The target is a carrier domain-containing protein from Actinomycetes, possibly a single domain of it: MPDTQPTPLDLEDLRRTIAEVFCVDPGEVTDETRFVEDLGGDSLLALEVIVALEKKYTVRFAESDVRALTTLPRTYDVLADKLGAHG

The starting binder is a nanobody (VHH) of 116 residues: QVQLQESGGGLVQAGGSLRLSCAASGNTFGIDAYGWYRQAPGKEREFVAGISRVSTRYADSVKGRFTISRDNAKNTVYLQMNSLKPEDTAVYYCAALDSRTRSLYWGQGTQVTVSS

The predicted pose of the binder on its target:
């Protein structure tokens, strides 16, 4: 069974989660920061972000979703859509 | 597209060793990262180890005991698990990322059971 605790979508919590994966300060994850290109990550860190977000928010990303997981705002929007937070 | 098949799981006594394999088949040209994840009954899936062309990473709970490696000619990634503990009991899943297309693939999983 997946974790039954809901994780509310919160921008600063998302920022902290991404920063933890890349081992950087949350302040380095700005709205314009590209996760792989700007934080010195590689495809392994990209994989780790995808899987960490699936776990934290109890979602599964389709391939089209994964293509959008590139910056904090775009990632927030994908999660909001998956979780129904826009509606 | 890409299929991942895990193998090498089984029952082993605490302190023992197993080597897991993850064979990738299909259009594997763009795959440049693999990860091993595990899920014990009633628990969330957790990261174990990952490998890319330039780096490897390990969960703190397995550092020094597990080693990830890859054989590019065989499109296969391995997880050598030494000094196994009952806490390592889980289904182990292989994941692969094709960064060119940004496609994520998962295997079906292989059971590892560590008995005391």
């Amino acid at each position: 069974m997946p974790d039954t605790q809901p994780t509310p979508l919160d921008l600063e919590d998302l920022r902290r989660t991404i920063a933890e994966v890349f081992c950087v300060d949350p302040g380095e994850v700005t709205d314009e920061t590209r996760f792989v290109e700007d934080l010195g990550g590689d495809s392994l860190l990209a994989l780790e972000v995808i899987v960490a977000l699936e776990k934290k928010y109890t979602v599964r990303f389709a391939e089209s979703d994964v293509r959008a997981l590139t910056t904090l705002p775009r990632t927030y929007d994908v999660l909001a859509d998956k979780l129904g937070a826009h509606g | 597209q890409v299929q991942l098949q895990e193998s090498g799981g089984g029952l082993v006594q605490a302190g023992g060793s197993l080597r897991l394999s993850c064979a990738a088949s299909g259009n594997t040209f763009g795959i440049d990262a693999y990860g091993w994840y595990r899920q014990a009954p009633g628990k969330e899936r957790e990261f174990v180890a990952g490998i890319s062309r330039v780096s490897t990473r390990y969960a703190d709970s397995v550092k020094g005991r597990f080693t990830i490696s890859r054989d590019n000619a065989k499109n296969t990634v391995y997880l050598q698990m030494n000094s196994l503990k009952p806490e390592d009991t889980a289904v182990y899943y292989c994941a692969a990322l094709d960064s060119r297309t940004r496609s994520l693939y998962w295997g079906q999983g292989t059971q590892v059971t560590v008995s005391s």

The site is mostly helical. Target residues Leu44, Leu45, Ala46, Leu47, Ile50 and Val51 form a hydrophobic stretch, accompanied by polar Ser43, acidic Glu48 and a loop carrying Gly40 and Asp42. Further along the target chain come Lys55, Glu63, Val66 and Arg67. The nanobody meets this surface with its three binding loops (CDR1, CDR2 and CDR3) and part of its framework. Numbering is sequential along each chain and follows no antibody scheme.

All structures and binding outcomes here are computer predictions, not measurements. Each mutant is made from the current lead, meaning the best design so far, which at first is the starting nanobody.

How does the p.Ser99Thr mutant bind the target compared with the current lead?

Result: It is predicted to bind about as well, and the lead stays as it is. Binder Ser99, in CDR3, only grazes target Ser43. Threonine keeps the hydroxyl and adds a methyl group, and it now rests against Ser43, as does binder Asp32. This extra packing on a small polar residue appears to be worth little.

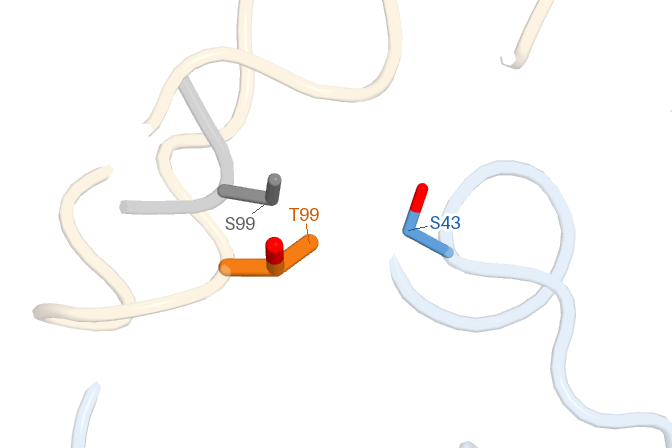
Close-up of p.Ser99Thr, with the old side chain in gray, the new one in orange and target Ser43 in blue. Only one of the repeated predictions is pictured each time, with dashes for its possible hydrogen bonds; only those that persist from model to model count as bonds in the text.

Should the p.Ser103Asn mutant bind the target worse than the current lead?

Result: No, it is expected to bind about the same, and the mutation is not kept. Binder Ser103, also in CDR3, lies just within reach of target Glu63. Asparagine offers a longer side chain with an amide that could donate a hydrogen bond, but its contact with Glu63 remains just as faint.

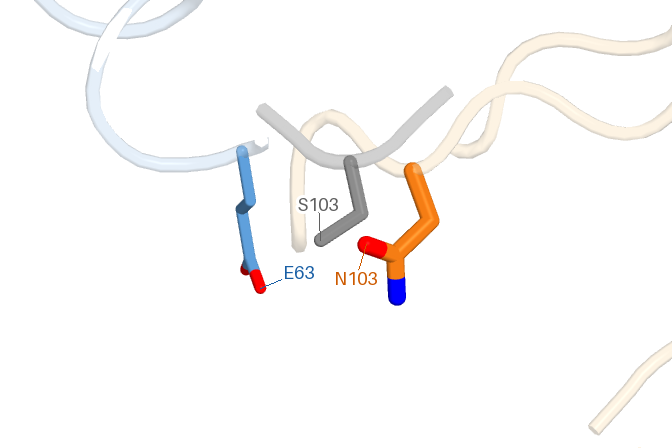
The p.Ser103Asn mutation, shown with target Glu63.

Will p.Ser52Arg let the binder engage the target more strongly?

Result: No, the prediction is for weaker binding, so serine stays. In the lead, binder Ser52 in CDR2 makes a hydrogen bond to target Asp42. Arginine might seem a natural partner for that acid, yet the mutant cannot be placed on the target with confidence. A likely reason is that this position has room for a small hydroxyl side chain and little more, whatever the charge.

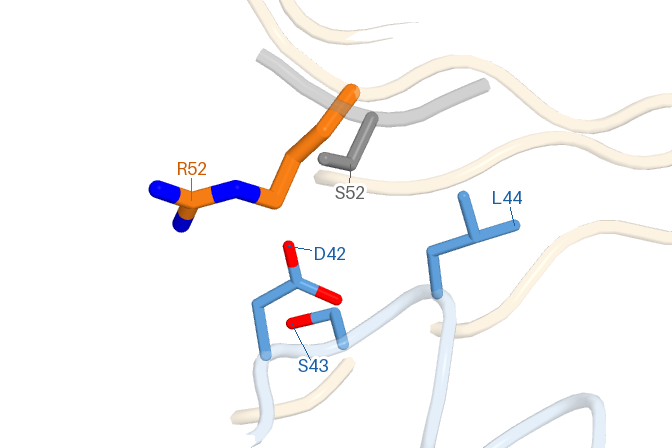
The p.Ser52Arg mutation, shown with target Asp42, Ser43 and Leu44.

How does binding by the p.Gly35His mutant compare with that of the current lead?

Result: Its computed binding is weaker, and it is set aside. Binder Gly35, in CDR1, makes only a glancing contact with target Leu47. With histidine there, no reliable binding arrangement emerges. Glycine has no side chain, so a ring at this position probably takes up space that the target helix needs in order to approach.

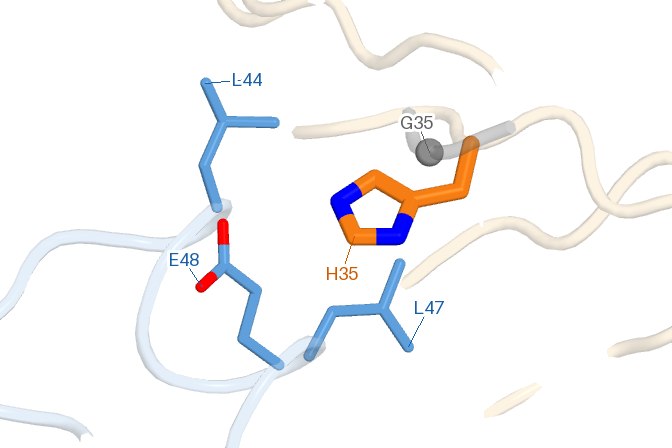
Close-up of p.Gly35His beside target Leu44, Leu47 and Glu48.

Should we expect p.Leu97Ile to make binding worse than in the current lead?

Result: Yes, binding is predicted to be worse, and leucine is retained. Binder Leu97, in CDR3, nestles against target Ala46, Leu47 and Ile50 in the hydrophobic stretch. The isoleucine mutant has no well-defined placement on the target. The two residues match in size and are both hydrophobic, but isoleucine branches closer to the backbone, which suggests that shape matters here.

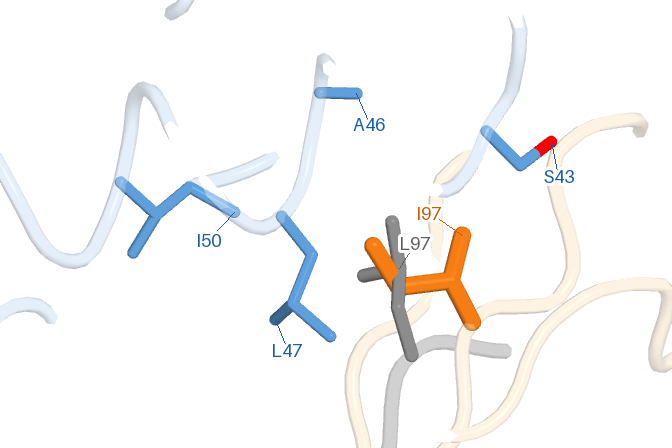
Close-up of p.Leu97Ile with target Ser43, Ala46, Leu47 and Ile50.

Will p.Tyr34Pro give the binder a stronger hold on the target?

Result: No, the modelled hold is weaker, and the lead is unchanged. Binder Tyr34, in CDR1, only brushes target Leu44 and Leu47, yet replacing it leaves the complex uncertain. Such light contacts do not explain the loss. Proline removes a backbone hydrogen bond donor and restricts the chain, so it may distort the nanobody next to binder Ala33, which lies directly against the target.

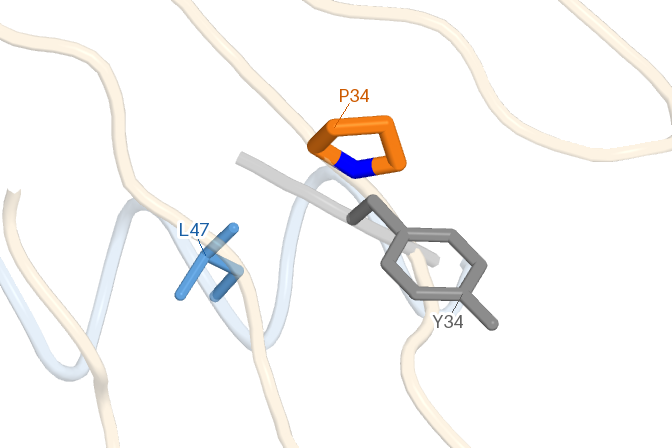
The p.Tyr34Pro mutation, shown with target Leu47.

How well does the p.Arg57His mutant bind, set against the current lead?

Result: It is predicted to bind about equally well, and arginine remains in the lead. Binder Arg57, in CDR2, lies along target Leu44, Leu45 and Glu48 and forms a salt bridge with Glu48. Histidine keeps no consistent contact with the target, and the binder shifts its position. The lost contacts do not explain the even outcome. The new placement may compensate for them, so this mutant says little about whether the original one can do without arginine.

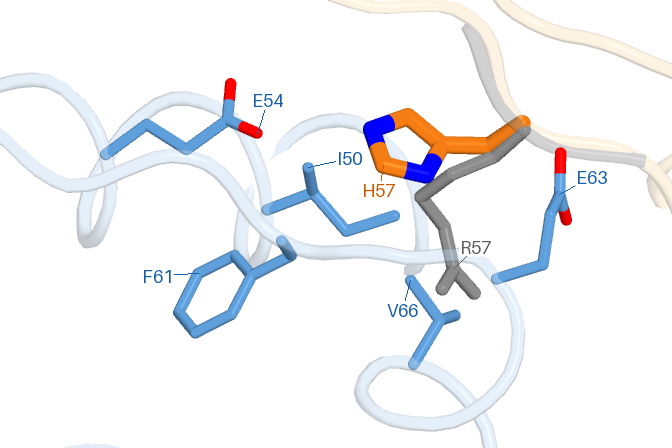
Close-up of p.Arg57His, with the old binder laid onto the new pose and target Ile50, Glu54, Phe61, Glu63 and Val66 drawn.

Is the p.Ser52Thr mutant likely to bind worse than the current lead?

Result: Yes, it is computed to bind worse, so it is dropped. Threonine retains the hydroxyl with which binder Ser52 hydrogen bonds to target Asp42, but the mutant yields no dependable complex. Since both arginine and threonine do worse here, the simplest inference is a cramped position where even an added methyl group is unwelcome.

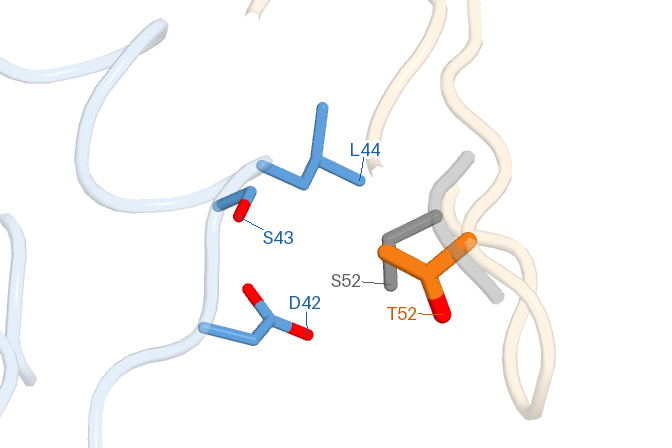
Close-up of p.Ser52Thr beside target Asp42, Ser43 and Leu44.

Will p.Ser55Arg let the binder engage the target more strongly?

Result: Yes, it is predicted to engage far more strongly, and this mutant becomes the current lead. Binder Ser55, in CDR2, offers a hydrogen bond to target Asp42. Arginine forms a salt bridge with that acid, hydrogen bonds to the backbone of target Gly40, and packs against Asp42 and Leu44. It seems to suit this spot because its charged tip can serve the acidic loop while its long stem covers the neighbouring hydrophobic surface.

Other contacts appear too: binder Tyr37 meets target Leu47, and binder Ser52 meets target Leu44. Binder Arg102 also now has its positive charge close to that of target Arg67.

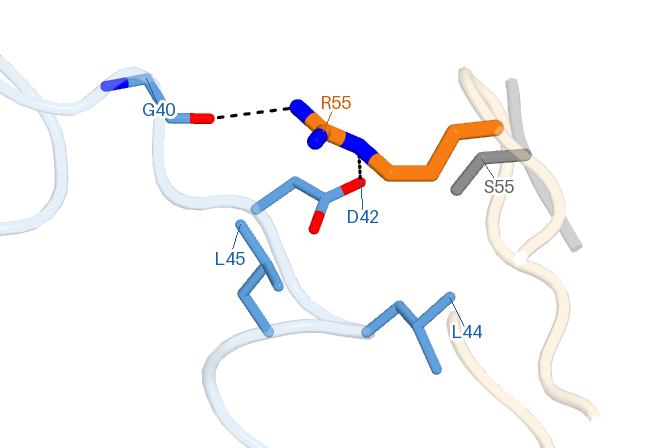
The p.Ser55Arg mutation, shown with target Gly40, Asp42, Leu44 and Leu45.

How does the p.Ala33Val mutant bind compared with the current lead, which now carries Arg55?

Result: Its predicted binding is far weaker, and alanine stays. Binder Ala33, in CDR1, sits against target Ser43 and Leu44. Valine could in principle bury more hydrophobic surface, but the mutant finds no convincing position on the target. Alanine's methyl group probably fills the available space already, so a branched side chain would hold the surfaces apart.

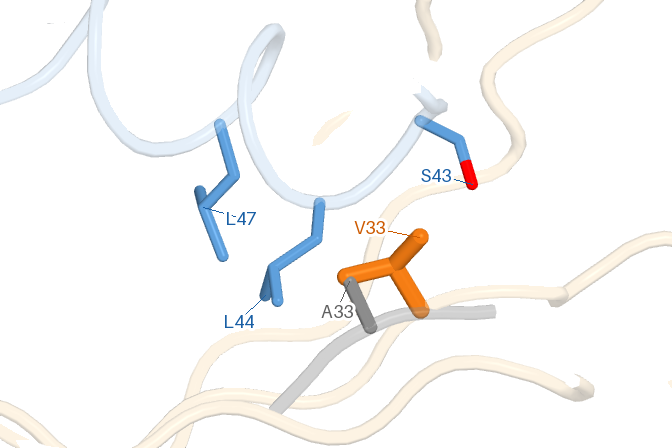
Close-up of p.Ala33Val with target Ser43, Leu44 and Leu47.

Should the p.Arg102Gly mutant bind the target worse than the current lead?

Result: No, it is expected to bind better, and it becomes the lead, carrying Arg55 and Gly102. Binder Arg102, in CDR3, packs against target Val66 and Arg67, at the price of bringing like charges together. Glycine gives up that packing and only skims target Glu63 and Val66. Relief of the repulsion plausibly outweighs the lost contact, although the extra flexibility of glycine may also help the loop settle.

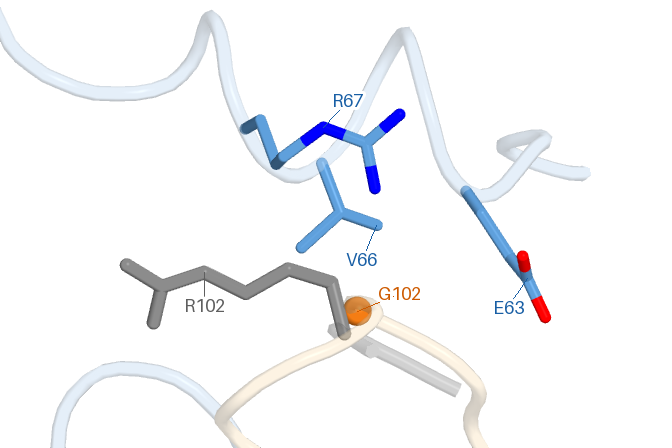
Close-up of p.Arg102Gly beside target Glu63, Val66 and Arg67.

Will p.Ala33Leu strengthen the binder's engagement with the target?

Result: No, computed binding is far weaker, and the mutation is discarded. The close fit of binder Ala33 against target Ser43 and Leu44 gives way to a complex that cannot be modelled with confidence. Leucine branches further from the backbone than valine and still suffers a large loss, which points to bulk as the shared problem.

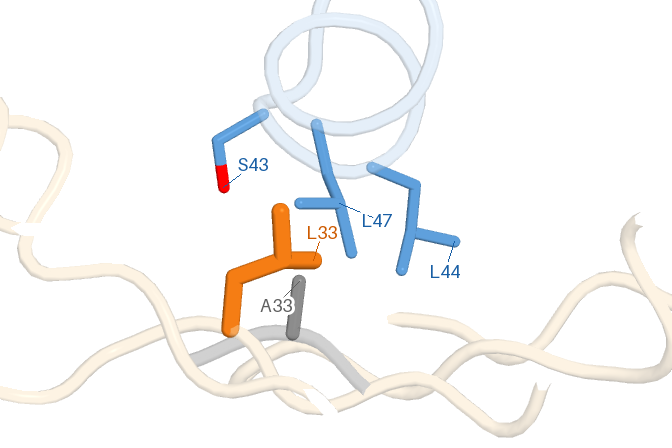
The p.Ala33Leu mutation, shown with target Ser43, Leu44 and Leu47.

How does the p.Arg57Trp mutant compare with the current lead in binding the target?

Result: It is predicted to bind far more weakly, and the lead stands. Tryptophan cannot reproduce the salt bridge from binder Arg57 to target Glu48, and no trustworthy arrangement is found in which it takes over the packing on target Leu44 and Leu45. Histidine also gives up the bridge without a similar penalty, so charge alone is an incomplete explanation. The large, rigid ring may fit neither the original placement nor a shifted one.

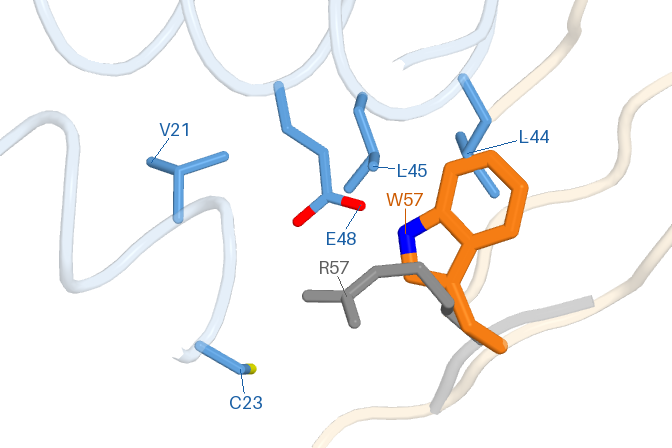
Close-up of p.Arg57Trp, with the mutant laid onto the earlier design's pose and target Val21, Cys23, Leu44, Leu45 and Glu48 drawn.

Should we expect the p.Arg57Lys mutant to bind worse than the current lead?

Result: Yes, its modelled binding is worse, so arginine is kept. Lysine preserves the salt bridge and packing with target Glu48 and adds a hydrogen bond to the backbone of target Val21, but it no longer lies against target Leu44 and Leu45. The losses spread: binder Ala33 parts from target Leu44, binder Tyr37 from target Leu47, and binder Ser52 loses its hydrogen bond to target Asp42. Arginine's broad, flat tip may help seat the binder in a way that a positive charge alone does not.

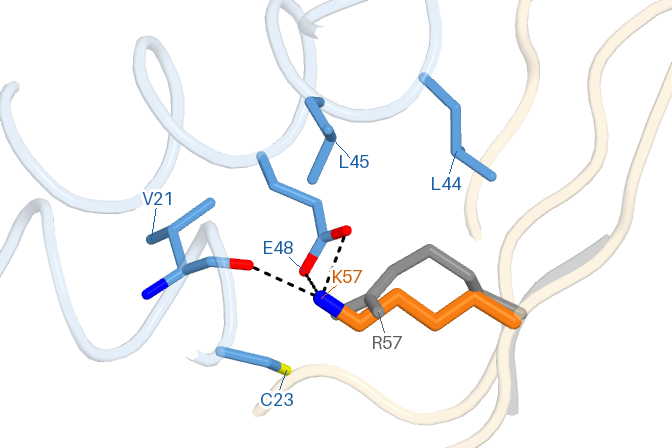
The p.Arg57Lys mutation, shown with target Val21, Cys23, Leu44, Leu45 and Glu48.

Will p.Val54Ser let the binder hold the target more strongly?

Result: No, the predicted strength is about the same, and valine stays. Binder Val54, in CDR2, rests against target Asp42, whereas serine makes a hydrogen bond to it. A hydroxyl looks the better partner for an acid, but both groups must give up bonds to water in order to pair, so the exchange may come out roughly even.

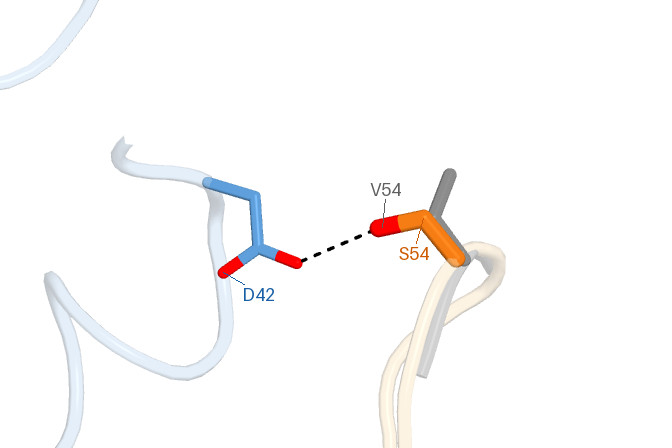
Close-up of p.Val54Ser beside target Asp42.

How does the p.Thr101Leu mutant bind the target compared with the current lead?

Result: It is predicted to bind more tightly and becomes the lead. Binder Thr101, in CDR3, hydrogen bonds through its backbone to target Arg67, and leucine does the same. The contacts therefore do not explain the gain. One possibility is that leucine favors a loop shape better suited to this edge of the site.

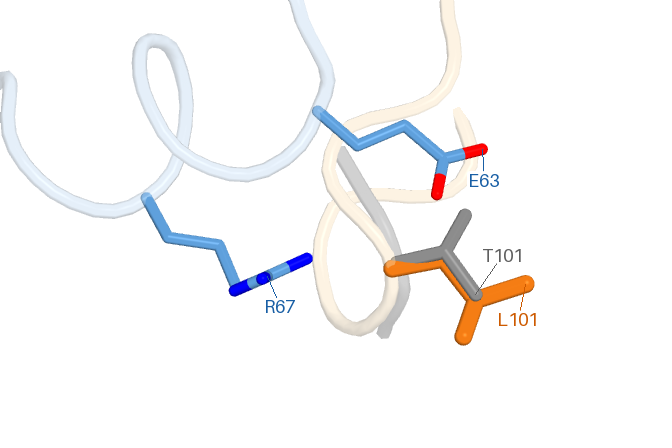
The p.Thr101Leu mutation, shown with target Glu63 and Arg67.

The best design overall carries p.Ser55Arg, p.Arg102Gly and p.Thr101Leu. Its interface is modelled with confidence, and it is predicted to bind far better than the starting nanobody.

Its sequence is: QVQLQESGGGLVQAGGSLRLSCAASGNTFGIDAYGWYRQAPGKEREFVAGISRVRTRYADSVKGRFTISRDNAKNTVYLQMNSLKPEDTAVYYCAALDSRLGSLYWGQGTQVTVSS

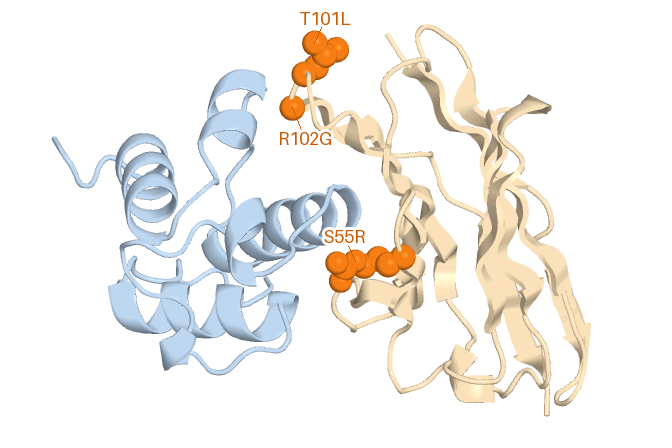
The whole final complex, with the target in pale blue, the binder in pale orange and the side chains that differ from the start as orange spheres.

Against this target, the predictions favor a close fit over the hydrophobic helix, with positive charges placed at the nearby acids. Binder Leu97 covers target Ala46, Leu47 and Ile50, while binder Ala33 fits against target Ser43 and Leu44. Arginine at binder position 55, the source of the largest predicted gain, pairs with target Asp42, and binder Arg57 pairs with target Glu48. Both also pack on target Leu44, as does binder Ser52, whose small side chain hydrogen bonds to Asp42.

Around this core, the predictions favor leucine at binder position 101 and glycine at 102, and in the final model binder Ser103 hydrogen bonds to target Glu63. Other contacts are untested by mutation: binder Asp32 with target Ser43, binder Tyr37 and Trp106 with target Val51, binder Phe47 with target Glu48, and binder Glu44 and the Arg45 backbone with target Lys55. The modest substitutions tried at binder positions 54, 99 and 103 make little difference.

In the binder, the predictions argue against added bulk at Ala33, Gly35 and Ser52, proline at 34, isoleucine at 97, and lysine or tryptophan at 57. They also disfavor arginine at 102, where its positive charge sits beside that of target Arg67.